Interviewer: The target is a thioesterase from Chloroflexota, with this sequence: MTQMLELNQITQLPRFHRINIPQEYLDVMGHMNIRHYMGIFDDAAWDFFASFGMTQAYYDDTSGGAFALEQHICYLAEVHVGETVAIYTRVIGRSAKRIHFIHFMINETTGKLAATLEVLGSHVNREIRRTSPFPPGIAAQIDQILAEQDQLGWDAPICGVLKP

The starting minibinder is: SNIFGKLDSATIIDIGDEEYFDEDDDIKIFKITLKLKDDTEFKLTVLYKGGKTYTIKKDDKVSVEYYLFMGSFILANVSF

Predicted structure:
């Protein structure tokens, strides 16, 4: 379910990706192929996780990693070749091992919210191939983001069944 | 409606061993390997919570839908 959000509310969030839609993303109907919505969201996810300390150096220097346990995408508006989209991300909550967040795809060319991707993610230990708690430093950075974003004064349009 | 990609008429050529991924939430994980019409291979990760049963087997011809997350392709749906 998508709530009535205005773009100026969403653009208060950090932006993690921006792309002009290239010709190769086109489907046979002249629209961006649906697979590329999630691909664009996934490009943003790398920078989003880096923003609270899960950088390439973190993955190189430790056994830590990230994995999605569940994802829920809503397609709200078509995106066409030559249009520019940007991904903004809100943290909804966390637990010892989980992070719950939502990406918003804003079409800057049309002024529309094109899609959302709600994710229940988990920290993982790649050596033992199991979920594991966030290290304290990373958990603290996520908590700082949560505290800052709690001040936004609007509710994220979540599905209601994903729980950290 | 919540998919990254879809593969039609793929053949399951390998089903990896099931392991616990998260014992607290009873989440298990394994991989499957698909052979496509052009003979290329495609690997998918399967997650499921305990009590759910997949009835897939080697040599099944299937259509699949899958998600992407930070380099991983994850099975969303399978049909026969």
């Amino acid at each position: 379910m998508t709530q009535m959000l205005e773009l100026n509310q969403i653009t208060q969030l950090p932006r993690f990706h921006r792309i002009n839609i290239p010709q190769e993303y086109l489907d046979v109907m002249g629209h961006m192929n649906i697979r590329h919505y999630m691909g664009i969201f996934d490009d943003a996810a790398w920078d989003f996780f880096a923003s609270f300390g899960m950088t390439q150096a973190y993955y190189d220097d430790t056994s830590g990693g990230a994995f999605a346990l569940e994802q829920h995408i809503c397609y709200l508006a078509e995106v066409h070749v030559g249009e520019t989209v940007a991904i903004y991300t809100r943290v909804i909550g966390r637990s010892a091992k989980r992070i719950h967040f939502i990406h918003f795809m804003i079409n800057e060319t049309t002024g529309k919210l094109a899609a959302t991707l709600e994710v229940l993610g988990s920290h993982v230990n790649r050596e033992i191939r199991r979920t594991s708690p966030f290290p304290p430093g990373i958990a603290a950075q996520i908590d700082q983001i949560l505290a800052e974003q709690d001040q936004l004064g609007w509710d994220a349009p979540i599905c209601g069944v994903l729980k950290p | 409606s919540n998919i990254f990609g879809k593969l039609d008429s793929a053949t399951i050529i390998d089903i990896g061993d099931e392991e616990y991924f998260d014992e607290d939430d009873d989440i298990k994980i394994f991989k499957i390997t698909l052979k496509l019409k052009d003979d290329t291979e495609f690997k998918l990760t399967v997650l499921y919570k305990g009590g759910k049963t997949y009835t897939i087997k080697k040599d099944d011809k299937v259509s699949v839908e899958y998600y992407l997350f930070m380099g991983s392709f994850i099975l969303a749906n399978v049909s026969f």

Designer: Every structure and binding outcome discussed here is computed, not measured.

Interviewer: The first design makes the binder replacements F69->Y and I74->L. F69 sits among target F49, A66, F67, A68 and Q71, and I74 rests on target F67. Would the pair disrupt binding?

Designer: Yes, predicted binding is severely disrupted, with no reliable pose. The added hydroxyl may suit that largely nonpolar pocket poorly, but either replacement could be responsible. The starting design remains the parent, the one we build on.

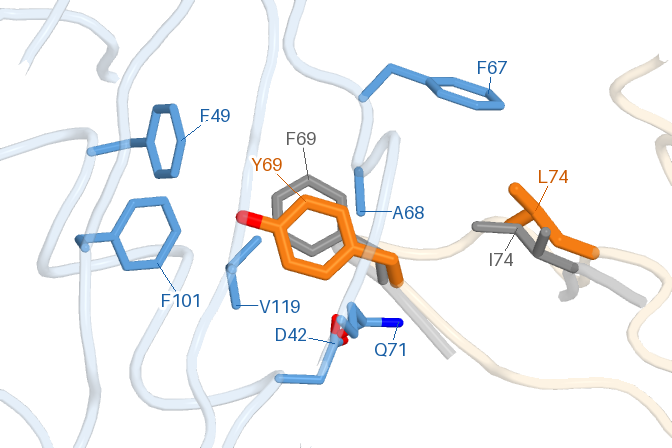
F69->Y and I74->L near target F49, F67 and Q71, with old side chains gray, new ones orange and target residues blue. In every panel, a dashed line is a polar contact in that particular model; the description keeps to bonds found in a majority of the models.

Interviewer: Binder F4 lies against target R35 and M38. Would F4->Y with F69->I be considered affinity-maturing?

Designer: No, predicted affinity erodes sharply, and the binder's placement becomes uncertain. Branched isoleucine may fill the ring's space badly, though its effect isn't isolated.

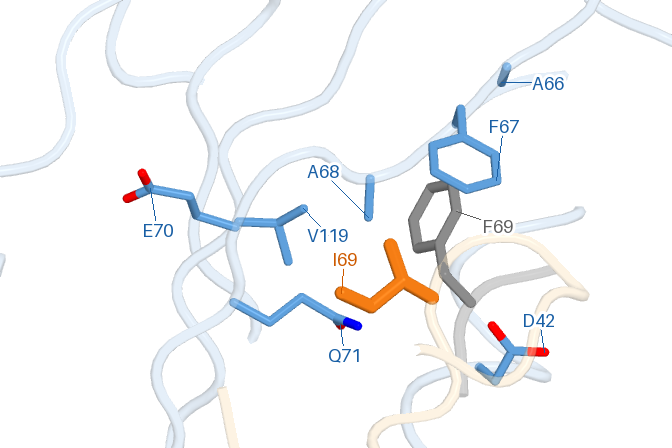
F69->I, laid onto the parent's pose, near target A66, F67 and A68.

Interviewer: Binder F21 contacts target F67, L69, V124 and R129 through T131, while binder M70 nestles against target A45, W46 and F49. Is F21->H with M70->N an upgrade?

Designer: No, a large predicted downgrade, without a dependable pose. Making both side chains polar probably sacrifices hydrophobic packing.

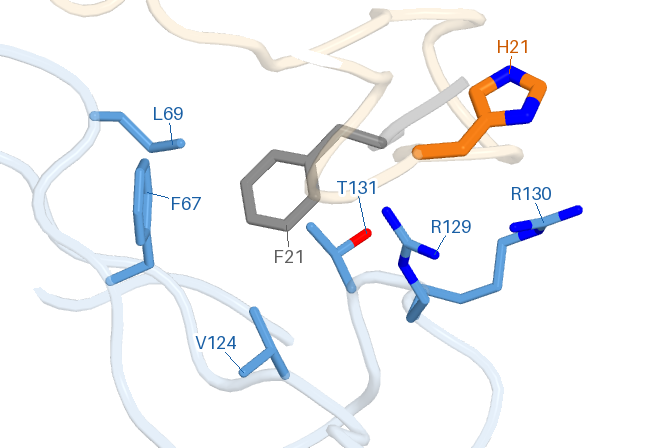
F21->H beside target F67, L69 and V124.

Interviewer: How does replacing those two contact rings through F21->V and F69->T alter the interaction?

Designer: The modelled interaction is greatly diminished. No trustworthy pose emerges, but these short side chains plausibly leave gaps.

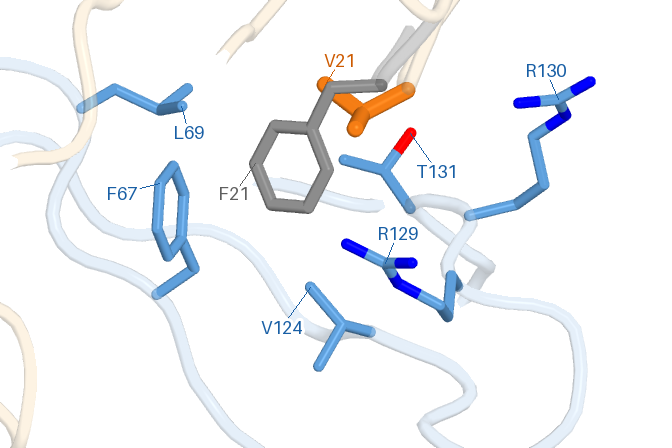
F21->V beside target F67, L69 and T131.

Interviewer: Binder S1 only grazes target I73 and Y75. Would S1->Y, F4->Y and F69->M together disrupt binding?

Designer: Yes, badly, and the prediction settles on no clear arrangement. Methionine may be a poor substitute for a flat ring, although the tyrosines could also contribute.

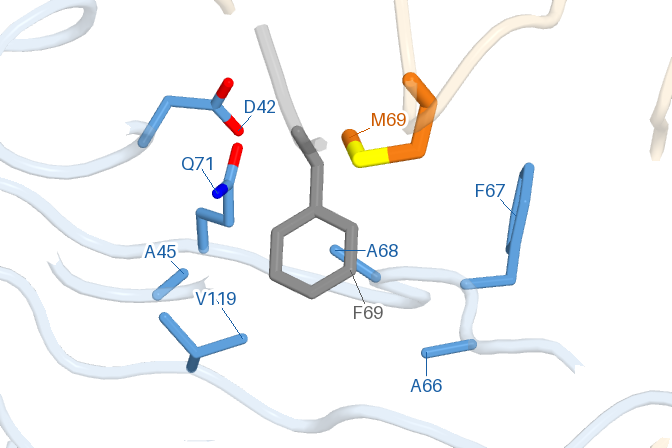
F69->M near target A45, F67 and Q71.

Interviewer: Binder L68 leans on target D42 and makes a backbone hydrogen bond to target Q71. Would S1->V, L68->Y and I74->Y mature affinity?

Designer: No, predicted affinity erodes. V1 brushes target I73, and the tyrosines still meet target D42 and F67, but the Q71 bond disappears and binder L47 leaves target F67. The larger rings may displace their neighbors.

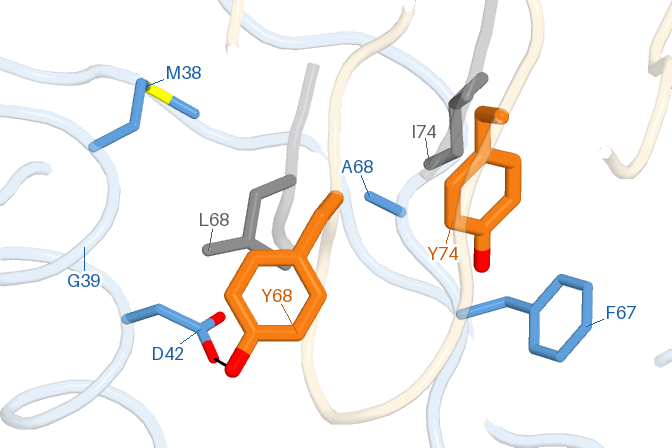
L68->Y and I74->Y near target M38, D42 and F67.

Interviewer: Is L68->K alone, beside target D42, an upgrade?

Designer: No, a steep predicted downgrade, with no credible pose. Lysine could in principle pair with that aspartate, so leucine's shape or nonpolar surface seems to matter more.

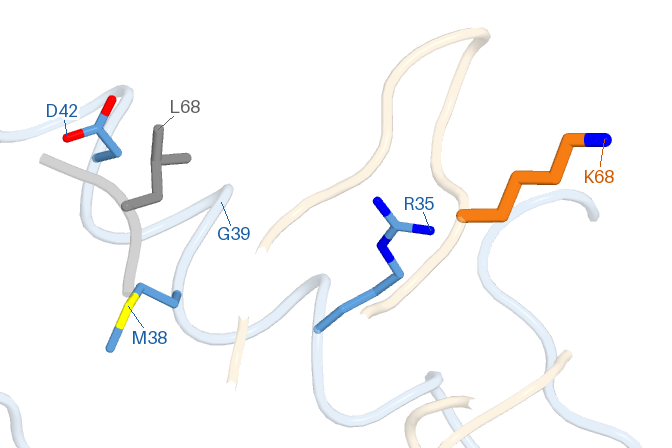
L68->K, laid onto the parent's pose, near target M38 and D42.

Interviewer: Binder E19 forms a salt bridge with target R129, and binder D22 with target K97 and R98. What do E19->H, F21->Y and D22->E do to the interaction?

Designer: The computed interaction is much diminished, and the pose is unresolved. The lost charge, added hydroxyl or longer acid could each be at fault.

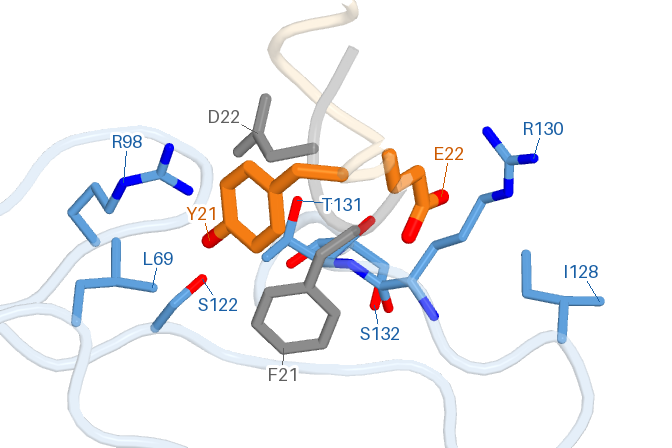
F21->Y and D22->E, laid onto the parent's pose, near target L69, R98 and T131.

Interviewer: Would F21->L alone, in the patch around target F67 and V124, disrupt binding?

Designer: No, it enhances predicted binding, and this becomes the parent. L21 keeps target F67, R130 and T131, including the backbone hydrogen bond with T131. Binder Y20 gains a backbone bond to target R130, and binder M70 reaches target Y59. Leucine may let the strand settle better despite touching less.

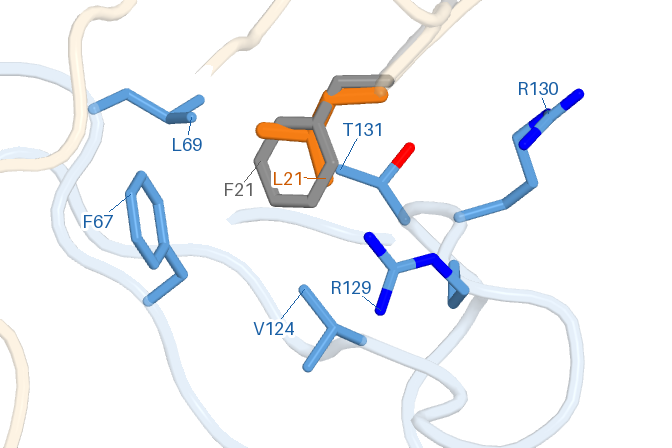
F21->L beside target F67, R130 and T131.

Interviewer: Would I74->F, at the contact with target F67, mature affinity?

Designer: No, expected affinity erodes. The ring still meets target F67, but binder T45 loses that contact, and binder S1 takes over from N2 in bonding to target I73. The bulk may shift the binder.

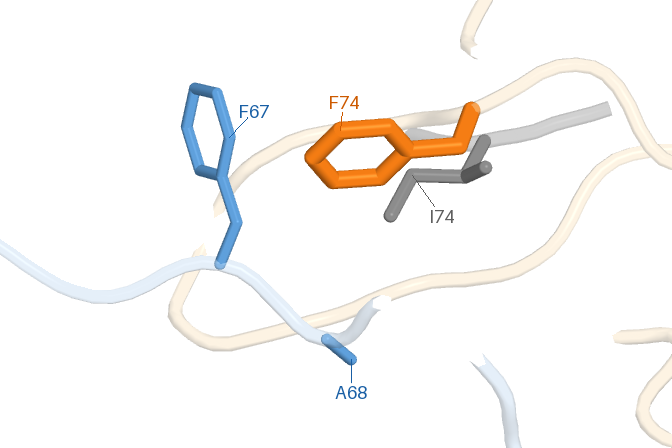
I74->F beside target F67 and A68.

Interviewer: Binder D25 forms a salt bridge with target R98. Is D25->N an upgrade?

Designer: No, a predicted downgrade. N25 scarcely reaches R98, and the bridges from binder D22 to target R98 and binder D24 to target K97 also vanish. The acids appear to work as a group.

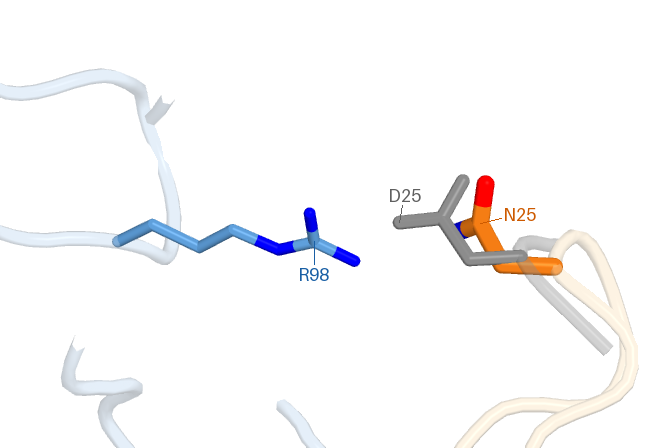
D25->N beside target R98.

Interviewer: Binder N2 hydrogen-bonds to the backbone of target I73. How does N2->L, with L68->Y by target D42 and F69->S in the pocket, alter the interaction?

Designer: It is heavily diminished in the prediction, leaving no convincing pose. Leucine cannot make that side-chain bond, and serine probably underfills the pocket, but the effects can't be separated.

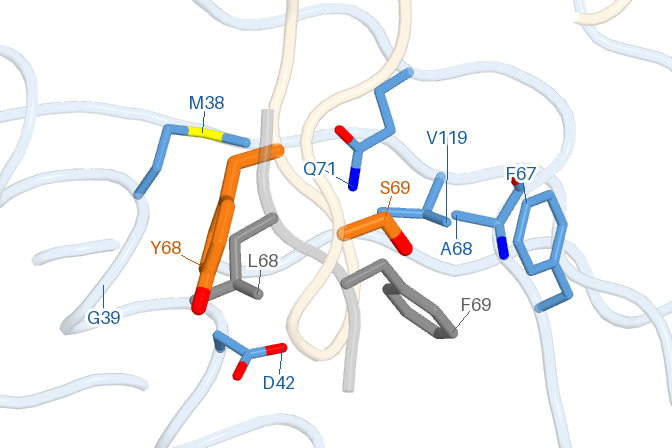
F69->S and L68->Y near target M38, D42 and F67.

Interviewer: Binder K31 has no lasting target contact, and binder Y67 rests on target Q71. Would K31->D with Y67->F disrupt binding?

Designer: No, modelled binding is enhanced, and both pass into the parent. D31 forms a salt bridge with target R129, which binder I29 now touches too, while the binder's new F67 stays on Q71. Some contacts of binder N2, Y20 and M70 slip away. Charge pairing is the likely benefit, though neither replacement appears alone.

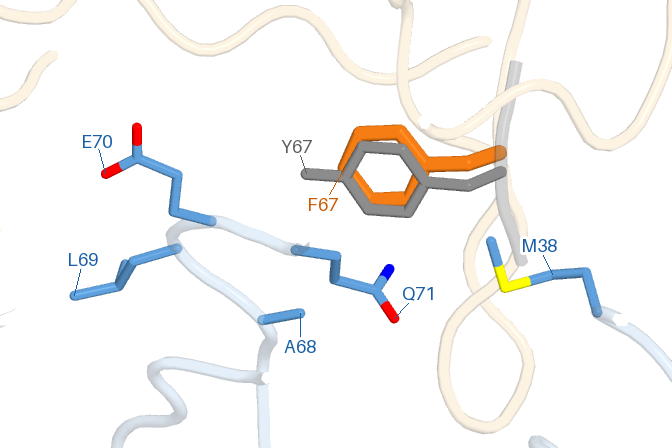
Y67->F near target M38, E70 and Q71.

Interviewer: Binder D24 pairs with target K97. Would D24->E be affinity-maturing?

Designer: No, predicted affinity stays about flat, so the parent keeps D24. The bridge persists, suggesting this loop accommodates either length.

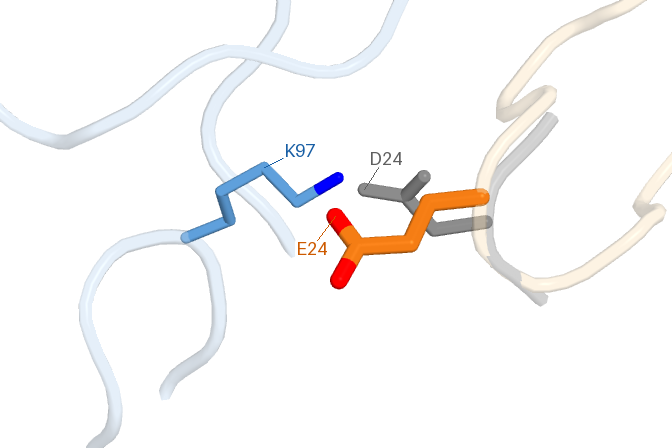
D24->E beside target K97.

Interviewer: Binder L36, Y48 and N77 make no consistent target contact. Is combining L36->D, Y48->A and N77->S an upgrade?

Designer: Yes, a predicted upgrade and the new parent. These positions still don't engage the target, yet binder K49 gains a hydrogen bond to the backbone of target L69, and binder S72 meets target F67. The strands may adjust, but the contacts don't reveal which replacement helps.

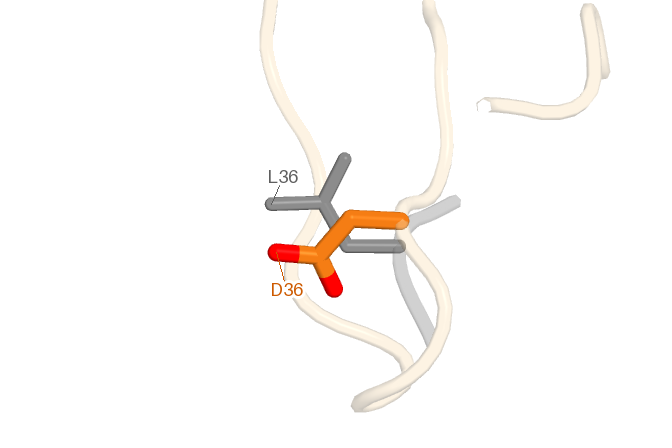
L36->D, with no target residue near enough to draw.

Interviewer: In this parent, I74 still touches target F67. How does I74->F alter the interaction here?

Designer: It leaves the predicted strength roughly unaltered, and I74 stays. F74 meets target F67 while binder T45 and L47 lose it, and binder D24 loses its bridge. Binder G71 gains a backbone bond to target D42, but it does so in the earlier I74->F design too, so the milder outcome is unexplained.

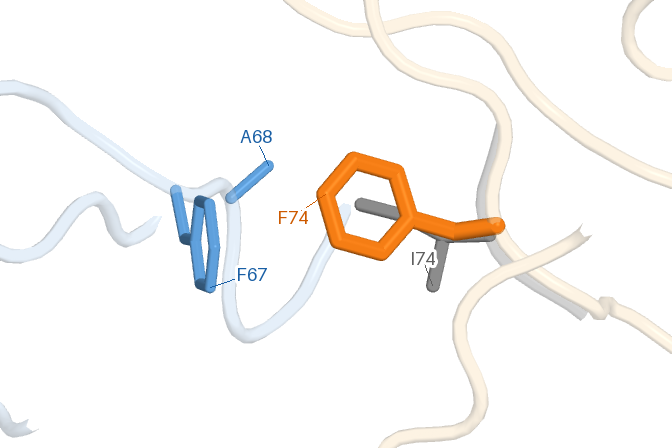
I74->F near target F67 and A68.

Interviewer: Binder K57 has no regular target partner, whereas F69 and M70 both press against target F49 and its neighbors. Would K57->E, F69->L and M70->N disrupt binding?

Designer: Yes, predicted binding suffers greatly. Binder L69 touches only target A68, and N70 keeps only the backbone bond to target D42. Lost hydrophobic packing is the probable cause.

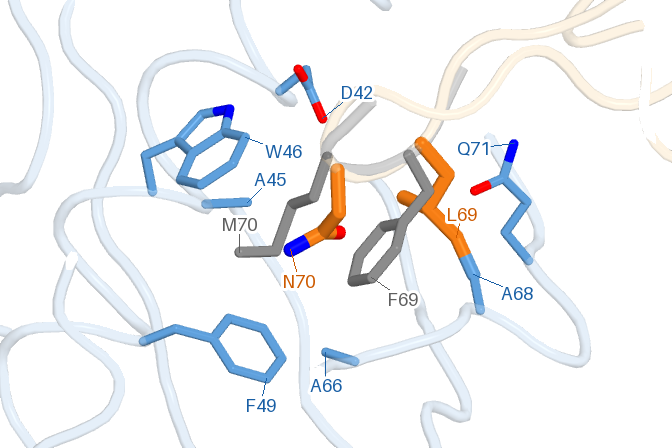
F69->L and M70->N near target D42, W46, F49 and A68.

Interviewer: Binder F42 also lacks a stable target contact. Would F42->I mature affinity?

Designer: No, computed affinity is essentially flat, and the parent stands. I42 finds no partner either, which may explain the tolerance, although binder S72 loses target F67.

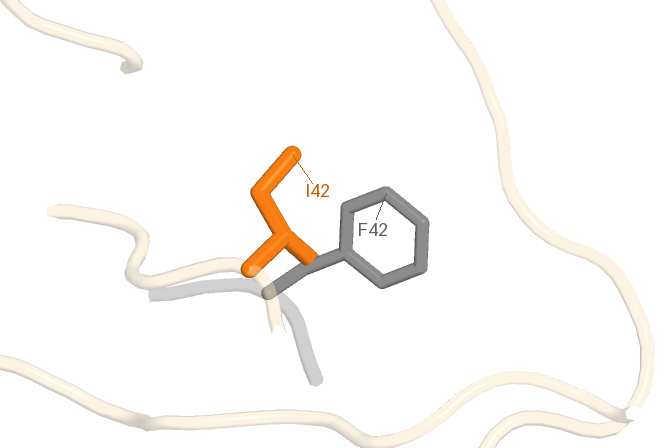
F42->I, with no target residue close enough to show.

Interviewer: Which design is best overall?

Designer: The one carrying F21->L, K31->D, L36->D, Y48->A, Y67->F and N77->S, predicted to be far better than the start: SNIFGKLDSATIIDIGDEEYLDEDDDIKIFDITLKDKDDTEFKLTVLAKGGKTYTIKKDDKVSVEYFLFMGSFILASVSF

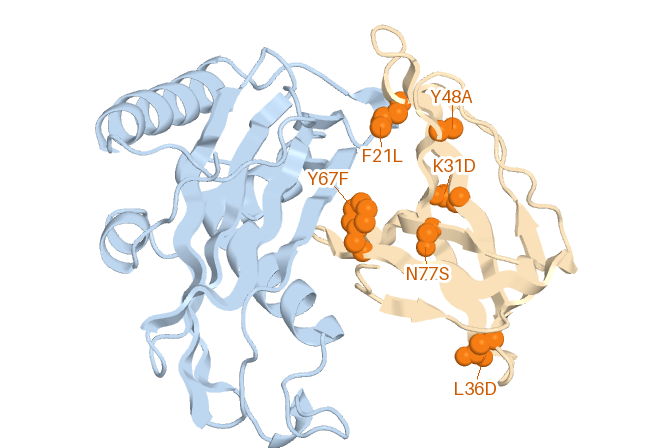
The final complex, with the target pale blue, the binder pale orange and side chains changed from the start as orange spheres.

Interviewer: What does this target want from a binder?

Designer: The predictions favor a hydrophobic center, with binder F69 and M70 against the patch around target F49, leucine at binder positions 21 and 68, and isoleucine at 74 beside target F67. Around it they favor acids: binder D22 through D25 facing target K97, R98 and R130, and probably binder D31 facing target R129. Hydrogen bonds from binder N2, L21 and K49 to the target's backbone complete the modelled interface.

They argue against lysine at binder position 68 or neutralizing D25, and show no gain from a ring at 74. Every design replacing binder F69 or M70 is predicted to be far worse, always alongside other replacements, so keeping both is the cautious choice.